# Reading the interface between a minibinder and SdhE

A tryptophan, with its broad indole ring, is the landmark of this site on the bacterial FAD assembly factor SdhE. It sits near the end of a helix, beside a loop that leads to another helix. The binder is a helical minibinder of 88 residues.

Target sequence: MSDREIQLDANEERAARQRRLRYRSWKRGTKEMDLLMGNFADSLVPTMDDEELDQFEALLLESDPDLYNWYMGKAEPPADNTNPMVARFLAFHYTPEER

Starting binder: SPTAELVGTRIRILAVVLAPILRQAPGDEEIRRRAAEAFAEAVRRLLAVRAASRDTDEDEEEARRIFEELRKRFNDLLAEIERKRRAQ

Modelled complex:
């Protein structure tokens, strides 16, 4: 397999991974988390490299009640949580529209 | 103290966002300056809450409000950087 063919396969795999992660982000199970995580993923996942995608996948494995409470500032992540994607999620601004 | 922990954590979160702004806009001095000013303001305001804090719910709510305001400003800067990248 040529070096060009190896690179093309890796790009196709990353694109498929990005689409899958964005889909999972919109399917959290509550309206609030669907909108928050879905918008975060749509904004940032398309620009992520493989290391960032690993961190994003780990973010999706966190408990949604924990993620929501951390986002709202009602609790803080444990000090030993070193996933940079958690900090990026908590720094993401999203305000649902209200009437 | 709860307020001190909240303030420290929120400053660290803003610092995490600041690094990519500075990295992704090396030739845009205006965006870099706006990011540095927003971060300096965030640090000043959050540390002032910590310094005056008596660990009340009102103190924590003020720190959250300041963070939310600065979070929005940082996200606006990141969106501007992305628009410029796509225009290239």
């Amino acid at each position: 397999m040529s070096d060009r063919e190896i690179q093309l396969d890796a790009n196709e795999e990353r694109a498929a991974r990005q689409r899958r992660l964005r889909y999972r982000s919109w399917k959290r199970g509550t309206k609030e988390m669907d909108l928050l995580m879905g918008n975060f993923a749509d904004s940032l996942v398309p620009t992520m490299d493989d290391e960032e995608l690993d961190q994003f996948e780990a973010l999706l494995l966190e408990s949604d009640p924990d993620l929501y409470n951390w986002y709202m500032g009602k609790a803080e992540p444990p000090a030993d949580n070193t996933n940079p994607m958690v900090a990026r999620f908590l720094a993401f601004h999203y305000t649902p529209e209200e009437r | 103290s709860p307020t001190a922990e909240l303030v420290g954590t929120r400053i660290r979160i803003l610092a995490v966002v600041l690094a990519p702004i500075l990295r992704q806009a090396p030739g845009d001095e205006e965006i870099r300056r706006r990011a540095a000013e927003a971060f300096a303001e965030a640090v000043r305001r959050l540390l002032a809450v910590r310094a005056a804090s008596r660990d009340t719910d009102e103190d924590e709510e003020e720190a959250r409000r300041i963070f939310e305001e600065l979070r929005k400003r940082f996200n606006d800067l990141l969106a501007e950087i992305e628009r410029k990248r796509r225009a290239q």

All structures and binding outcomes here are computed predictions, with no experiment behind them. In each trial, a script makes substitutions in the running best, which is initially the starting binder.

## Trial 1

Incorporating p.Leu6Met/p.Arg10Glu is predicted to reduce affinity sharply. In the binder's first helix, Leu6 rests against target Glu76, while Arg10 forms a salt bridge with that glutamate and a hydrogen bond to the backbone of target Trp70. The variant cannot be placed reliably. Repulsion between glutamates is a plausible cause, although the methionine may contribute.

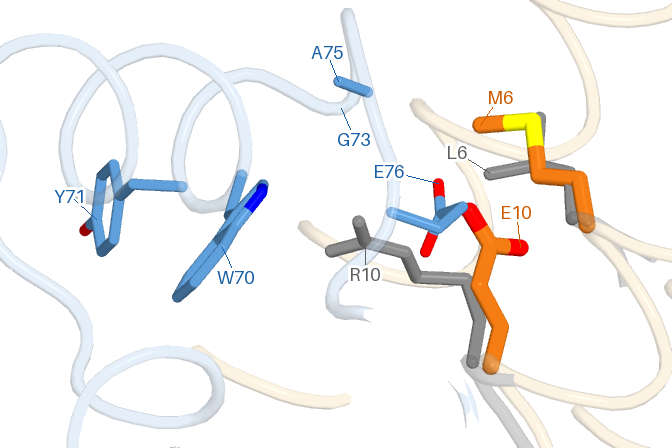
The p.Leu6Met/p.Arg10Glu variant is laid onto the earlier pose, with old side chains gray, new ones orange, and target residues, including Trp70 and Glu76, blue. The close-ups each come from a single predicted structure, whose polar contacts are dashed; only those that persist from model to model count as bonds in the text.

## Trial 2

In the event of p.Arg10Asn/p.Val17Trp, predicted affinity decreases. Asparagine lacks the charge and reach that Arg10 offers target Glu76, and tryptophan adds considerable bulk where binder Val17 meets target Ala91. Either could hurt, and there is no dependable pose to inspect.

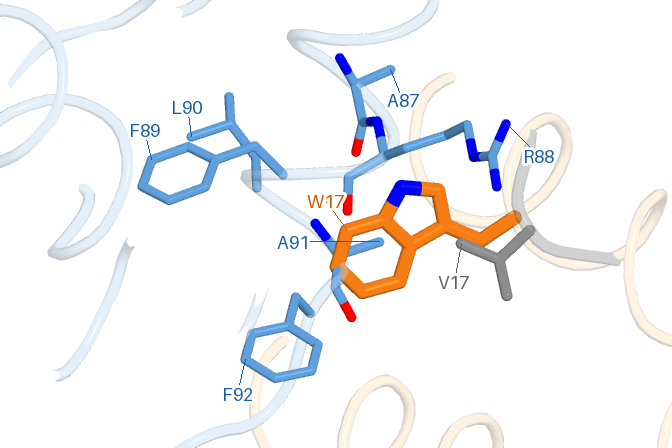
The p.Val17Trp substitution is overlaid on the earlier pose near target Arg88 and Ala91.

## Trial 3

The short version for p.Phe67His/p.Lys72Glu: much worse predicted binding. In the binder's third helix, Phe67 grazes target Leu90 and Lys72 lies against target His93. The variant makes the ring more polar and reverses the lysine's charge. Its placement is uncertain, so the contacts cannot say which matters.

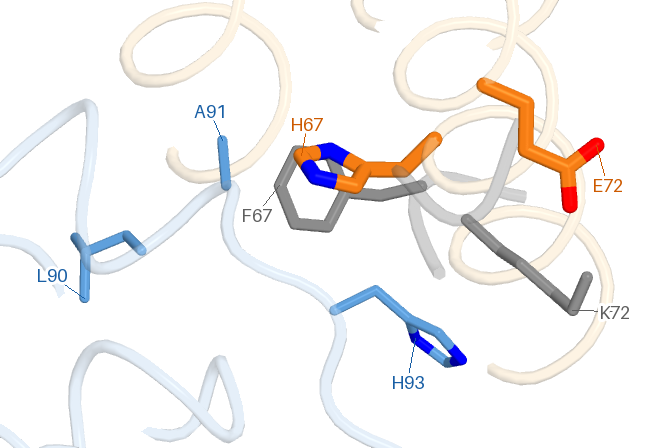
The p.Phe67His/p.Lys72Glu substitutions appear with target Leu90, Ala91 and His93.

## Trial 4

Summary for p.Arg10Leu/p.Val16Ile: a large predicted setback. Leucine can supply neither the salt bridge nor the hydrogen bond of binder Arg10, while isoleucine enlarges the side chain facing target Ala87. No convincing pose emerges, perhaps because nothing replaces those polar contacts.

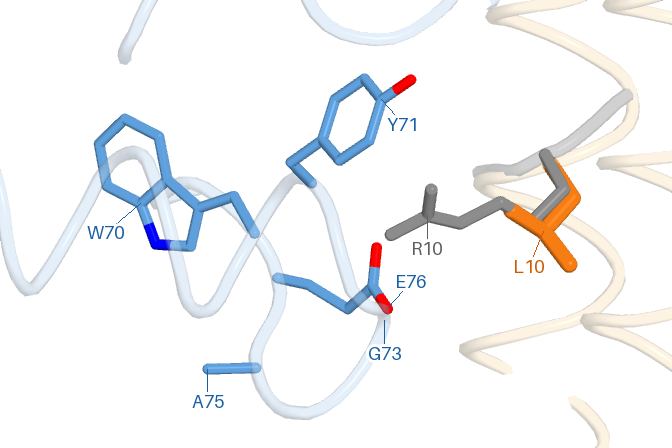
The p.Arg10Leu substitution is laid onto the earlier pose beside target Trp70 and Glu76.

## Trial 5

Following p.Arg10Phe, the binder is expected to hold the target far less tightly. With only this residue changed, it loses its well-defined pose. The starting interface therefore seems to depend on the arginine's links to target Trp70 and Glu76, which a phenyl ring cannot reproduce.

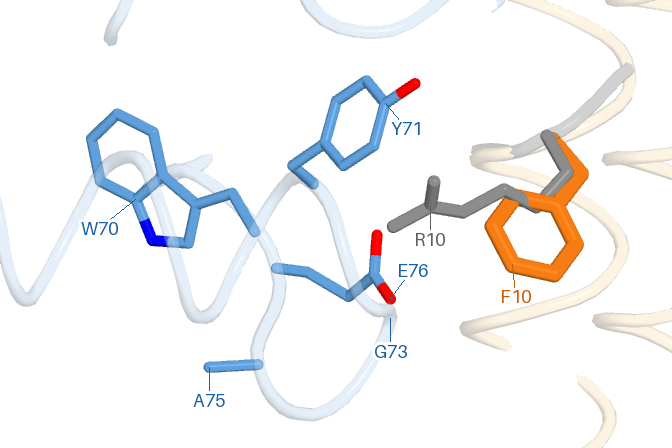
The p.Arg10Phe substitution is overlaid on the earlier pose near target Trp70, Gly73 and Glu76.

## Trial 6

Incorporating p.Glu68Thr/p.Asn75Ser is predicted to boost affinity. In the binder's third helix, Glu68 has no lasting contact, whereas Thr68 brushes target His93. Ser75 stays against His93 but gives up the asparagine's contact with target Phe92 and its hydrogen bonds to the backbone of target Ala91 and His93. Elsewhere, binder Ile13 gains contact with target Ala87.

Smaller side chains may let the helices settle better, though the contacts do not clearly explain the gain. Both substitutions enter the running best.

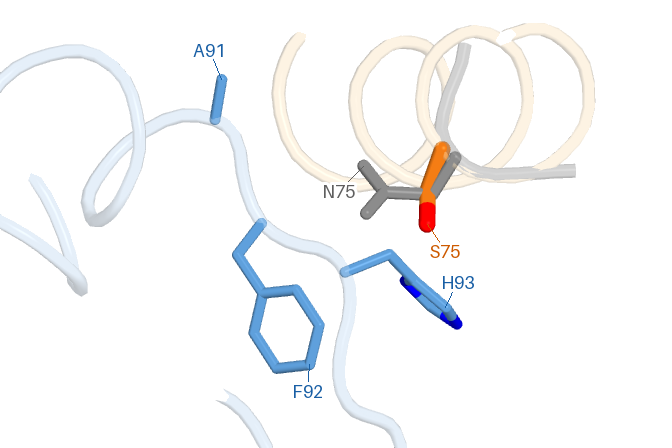
The p.Asn75Ser substitution appears with target Ala91, Phe92 and His93.

## Trial 7

In the event of p.Arg10Gln, predicted affinity falls steeply. Glutamine can donate hydrogen bonds, but it is neutral and shorter than arginine, and the variant has no reliable pose. Polarity alone apparently cannot stand in for the salt bridge to target Glu76.

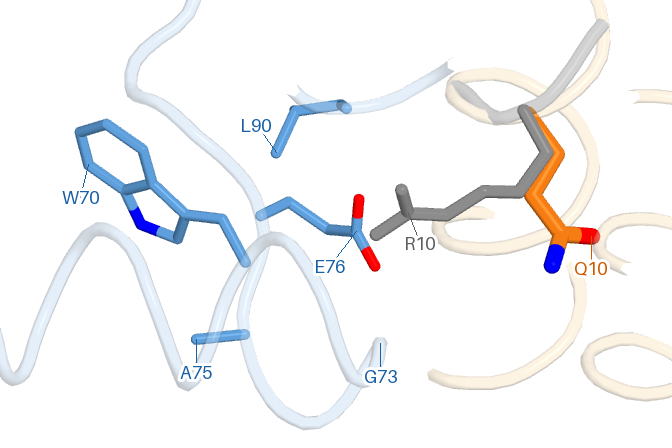
The p.Arg10Gln substitution is laid onto the earlier pose near target Trp70 and Glu76.

## Trial 8

The short version for p.Leu6Thr/p.Val16Ile/p.Arg64Thr: worse predicted binding. Binder Thr6 remains peripheral and Ile16 still meets target Ala87, but Thr64 loses the arginine's hydrogen bond to the backbone of target Gly73. The binder shifts, and its Arg10 trades target Trp70 and Glu76 for Met72 and Gly73. Notice that substitutions can cost a salt bridge at a position they leave unchanged.

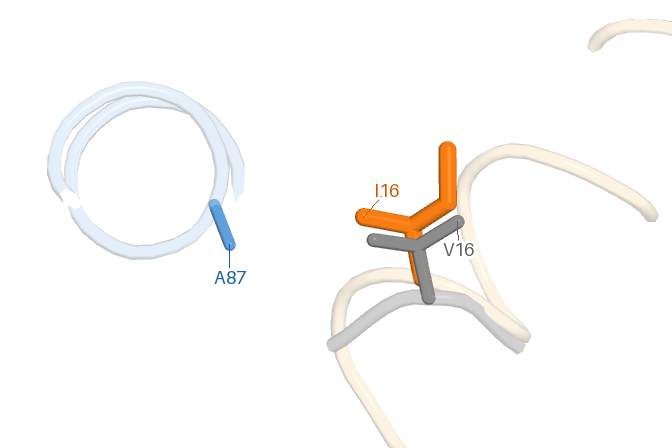
The p.Val16Ile substitution faces target Ala87, with the old binder laid onto the new pose.

## Trial 9

Summary for p.Ile13Arg/p.Lys72His: a large predicted setback. Binder Ile13 sits on a nonpolar patch formed by target Ala87, Leu90 and Ala91. The variant docks differently, with Arg13 reaching target Met72, Glu98 and the Tyr71 backbone, while His72 only skims target His93. A new salt bridge to Glu98 does not rescue it, possibly because too much nonpolar packing is lost.

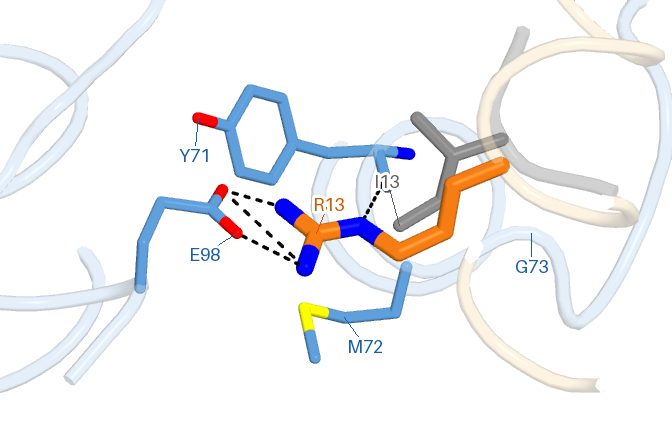
The p.Ile13Arg substitution appears with target Tyr71, Met72 and Glu98, with the old binder laid onto the new pose.

## Trial 10

Following p.Val16Tyr/p.Ile21Val/p.Lys72Gly, the binder is expected to bind less tightly. Its Tyr16 keeps target Ala87 and adds Pro84, and position 21 stays out of steady contact. Gly72 loses most of the lysine's contact with target His93. Glycine also tends to destabilize helices, which may outweigh the added packing.

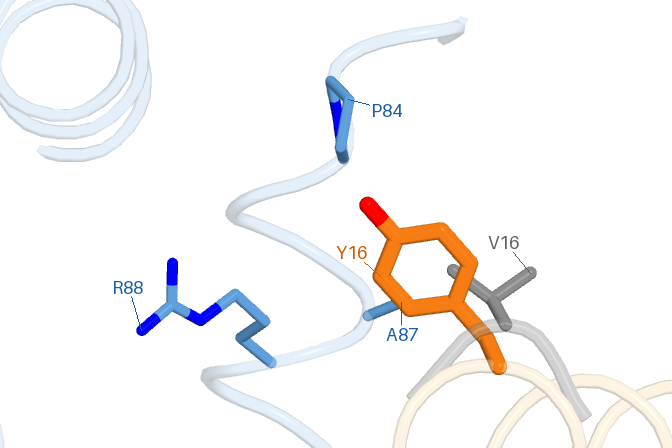
The p.Val16Tyr substitution is shown beside target Pro84, Ala87 and Arg88.

## Trial 11

Incorporating p.Val17Phe/p.Phe67Leu/p.Lys72Gln is predicted to reduce affinity greatly. In the running best, Val17 lies against target Arg88, Phe67 grazes target Leu90, and Lys72 meets target His93. Crowding at position 17 is one possible explanation, but the variant gives no trustworthy pose in which to check it.

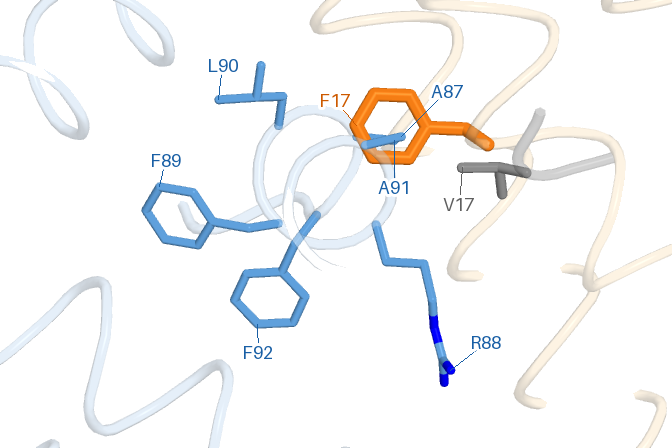
The p.Val17Phe substitution is overlaid on the earlier pose near target Arg88 and Ala91.

## Trial 12

In the event of p.Arg50Ala, predicted affinity stays about the same. This position lies in the binder's second helix, and neither side chain makes lasting contact with the target, which fits the neutral result. The running best keeps its arginine.

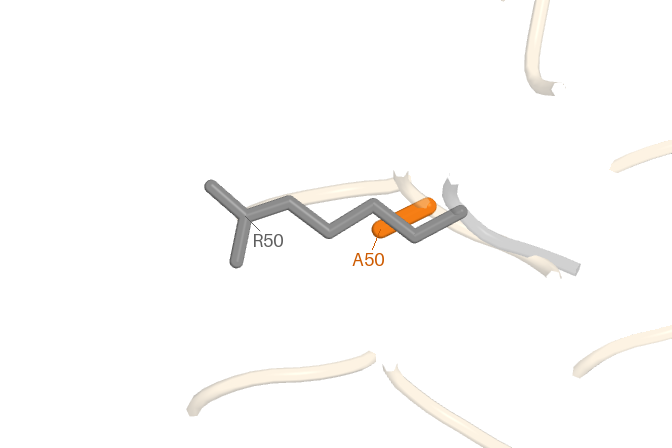
The p.Arg50Ala substitution is shown with no target residue close enough to draw.

## Trial 13

The short version for p.Val16Met/p.Val17Tyr/p.Arg71Trp: much worse predicted binding. Binder Arg71 nestles among target Tyr71, Ala91, Phe92 and His93, hydrogen bonding to that tyrosine and to the backbone of target Leu90. Rigid tryptophan is unlikely to match this arrangement, and both valine replacements add bulk against the target helix. Any of these could explain the lack of a settled pose.

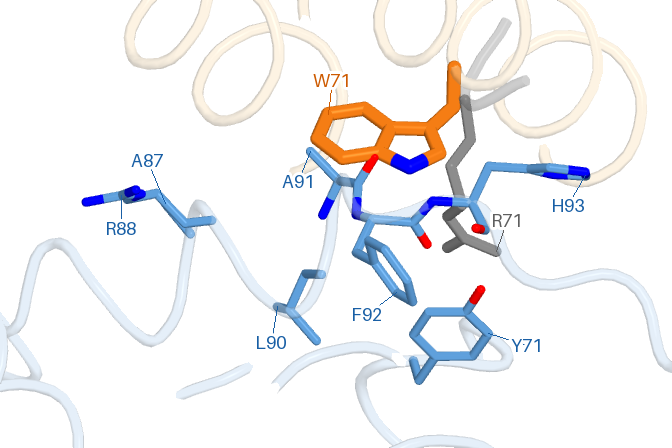
The p.Arg71Trp substitution is laid onto the earlier pose among target Tyr71, Leu90, Phe92 and His93.

## Trial 14

Summary for p.Arg64Gln: a large predicted setback. Binder Arg64 lies against target Gly73 and hydrogen bonds to its backbone, while the glutamine variant cannot be placed with confidence. Arginine's length and charge probably suit this loop, a reading consistent with trial 8.

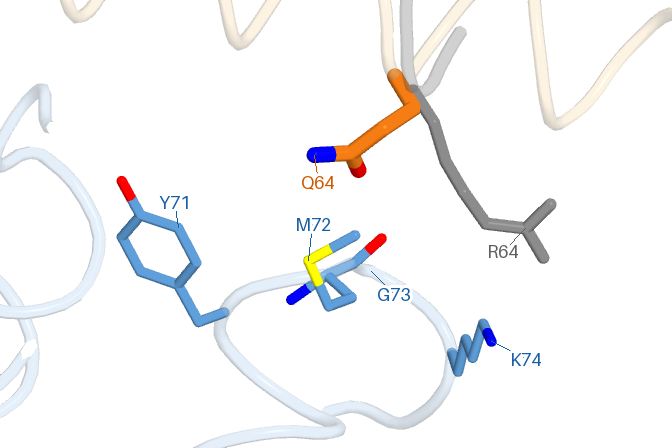
The p.Arg64Gln substitution is overlaid on the earlier pose near target Met72 and Gly73.

## Trial 15

Following p.Arg10Phe/p.Leu14Met, the binder is expected to bind far less tightly. The arginine that links it to target Trp70 and Glu76 is removed, and no reliable pose results. Binder Leu14 has no steady contact, and methionine there evidently does not compensate.

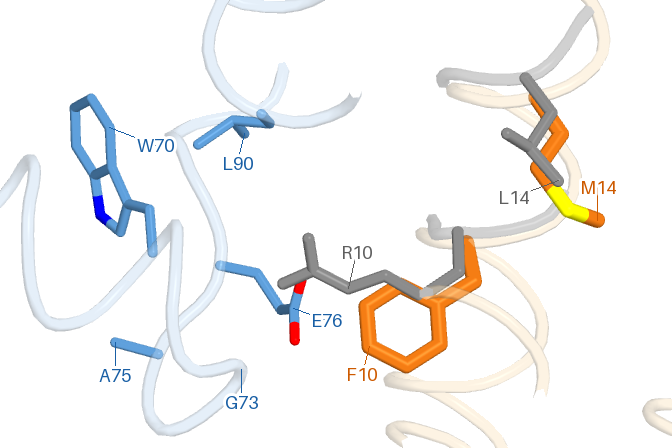
The p.Arg10Phe/p.Leu14Met variant is laid onto the earlier pose near target Trp70, Glu76 and Leu90.

## Trial 16

Incorporating p.Val17Leu is predicted to reduce affinity sharply. Binder Val17 rests on target Arg88, and a side chain just one carbon larger leaves the pose unresolved. Together with the aromatic replacements in trials 2, 11 and 13, this suggests a tight space suited to valine.

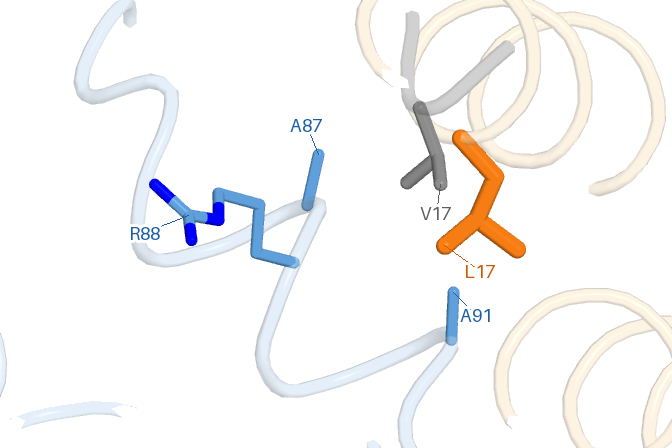
The p.Val17Leu substitution is overlaid on the earlier pose beside target Ala87, Arg88 and Ala91.

## Trial 17

In the event of p.Arg10Phe/p.Val16Tyr/p.Thr68Asp, predicted affinity rises greatly. The pose shifts, and binder Tyr16 spreads across target Pro77, Val86, Ala87 and Leu90, where valine reaches only Ala87. Phe10 settles against target Gly73, and Asp68 makes no steady contact. Binder Arg12 takes over the salt bridge to target Glu76, while Thr9 moves to target Ala75 and Ile13 leaves target Ala87 and Leu90.

Both Phe10 and Tyr16 appear in earlier losing variants, so the benefit seems to depend on context. Plausibly, the shifted pose gains nonpolar packing while keeping Glu76 paired. No single substitution can take the credit, and all three carry forward.

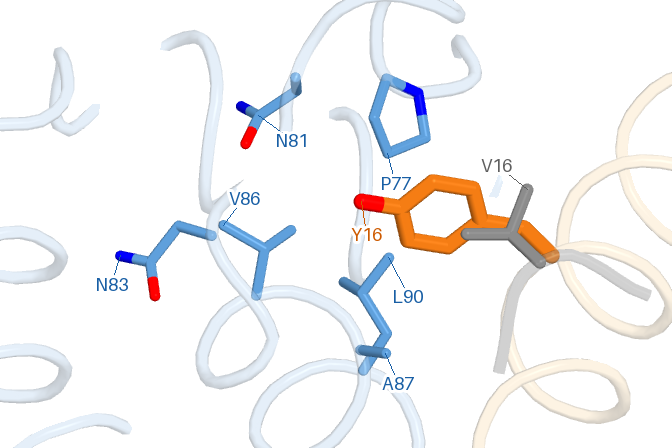
The p.Val16Tyr substitution appears with target Pro77, Val86, Ala87 and Leu90, with the old binder laid onto the new pose.

## Trial 18

The short version for p.Pro20Tyr: better predicted binding. Binder Pro20 only brushes target Ala87, whereas tyrosine lies against target Pro84, Ala87 and Arg88. The ring probably extends the packed surface, and removing proline may also ease the first helix. Tyr20 joins the running best.

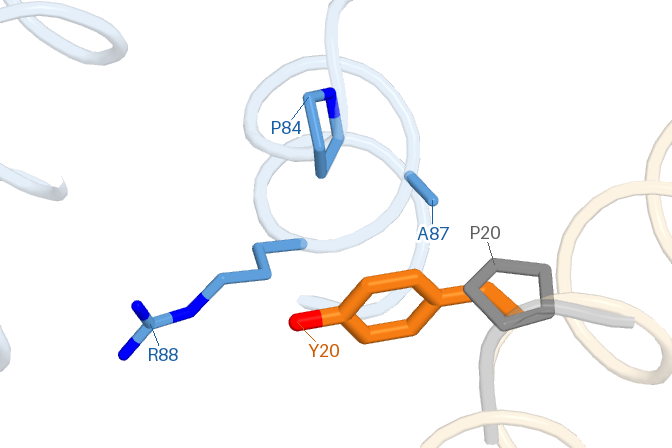
The p.Pro20Tyr substitution is shown with target Pro84, Ala87 and Arg88.

## Trial 19

Summary for p.Leu6Ser/p.Phe10Ile/p.Ile13Asp: a large predicted setback. Binder Ile13 now contacts target Trp70, Gly73 and Glu76, so aspartate would bring a negative charge into a packed spot beside another. The other substitutions shrink side chains near Gly73. Without a credible pose, the cause remains uncertain.

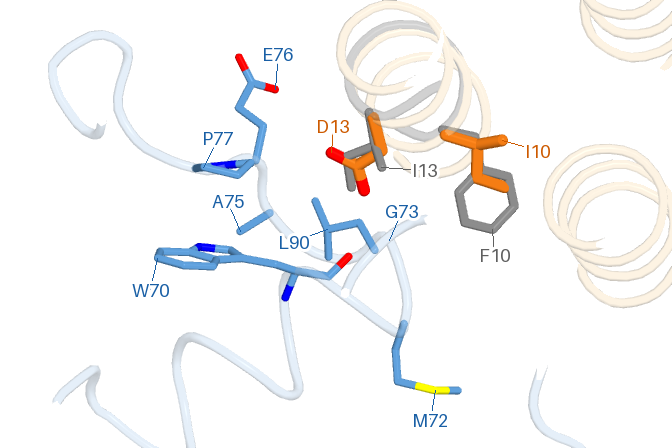
The p.Phe10Ile/p.Ile13Asp substitutions are laid onto the earlier pose near target Trp70, Gly73 and Glu76.

## What SdhE wants from a binder

The best design overall comes from trial 18 and is predicted to bind far better than the start, with a confidently modelled interface. It differs from the starting binder by p.Arg10Phe/p.Val16Tyr/p.Pro20Tyr/p.Glu68Asp/p.Asn75Ser.

Final binder: SPTAELVGTFIRILAYVLAYILRQAPGDEEIRRRAAEAFAEAVRRLLAVRAASRDTDEDEEEARRIFDELRKRFSDLLAEIERKRRAQ

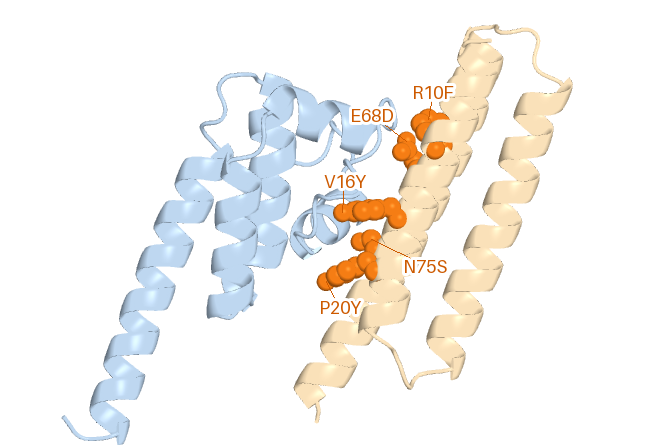
The final complex shows the target in pale blue and the binder in pale orange, with side chains that differ from the start as orange spheres.

The predictions favor a first helix that mixes aromatic rings with compact nonpolar side chains. Tyrosines at binder positions 16 and 20 cover the target surface around Pro77, Pro84 and Ala87. Binder Phe10 and Ile13 meet the target loop at Gly73, and Val17 fits against target Leu90 and Ala91.

They also favor arginines around this patch. Target Glu76 is paired with binder position 10 in the starting pose and position 12 in the final one. From the third helix, Arg64 hydrogen bonds to the target backbone at Met72, and Arg71 does so at Tyr71 and Leu90, while Lys72 rests on target His93. The evidence for binder positions 71 and 72 is less direct, since neither is changed alone.

The predictions disfavor enlarging binder position 17, shortening Arg64, and leaving target Glu76 without a positive partner. Combined substitutions also argue against a charge at binder position 13. These preferences depend on the pose, so a substitution that loses alone can still belong to a favorable combination.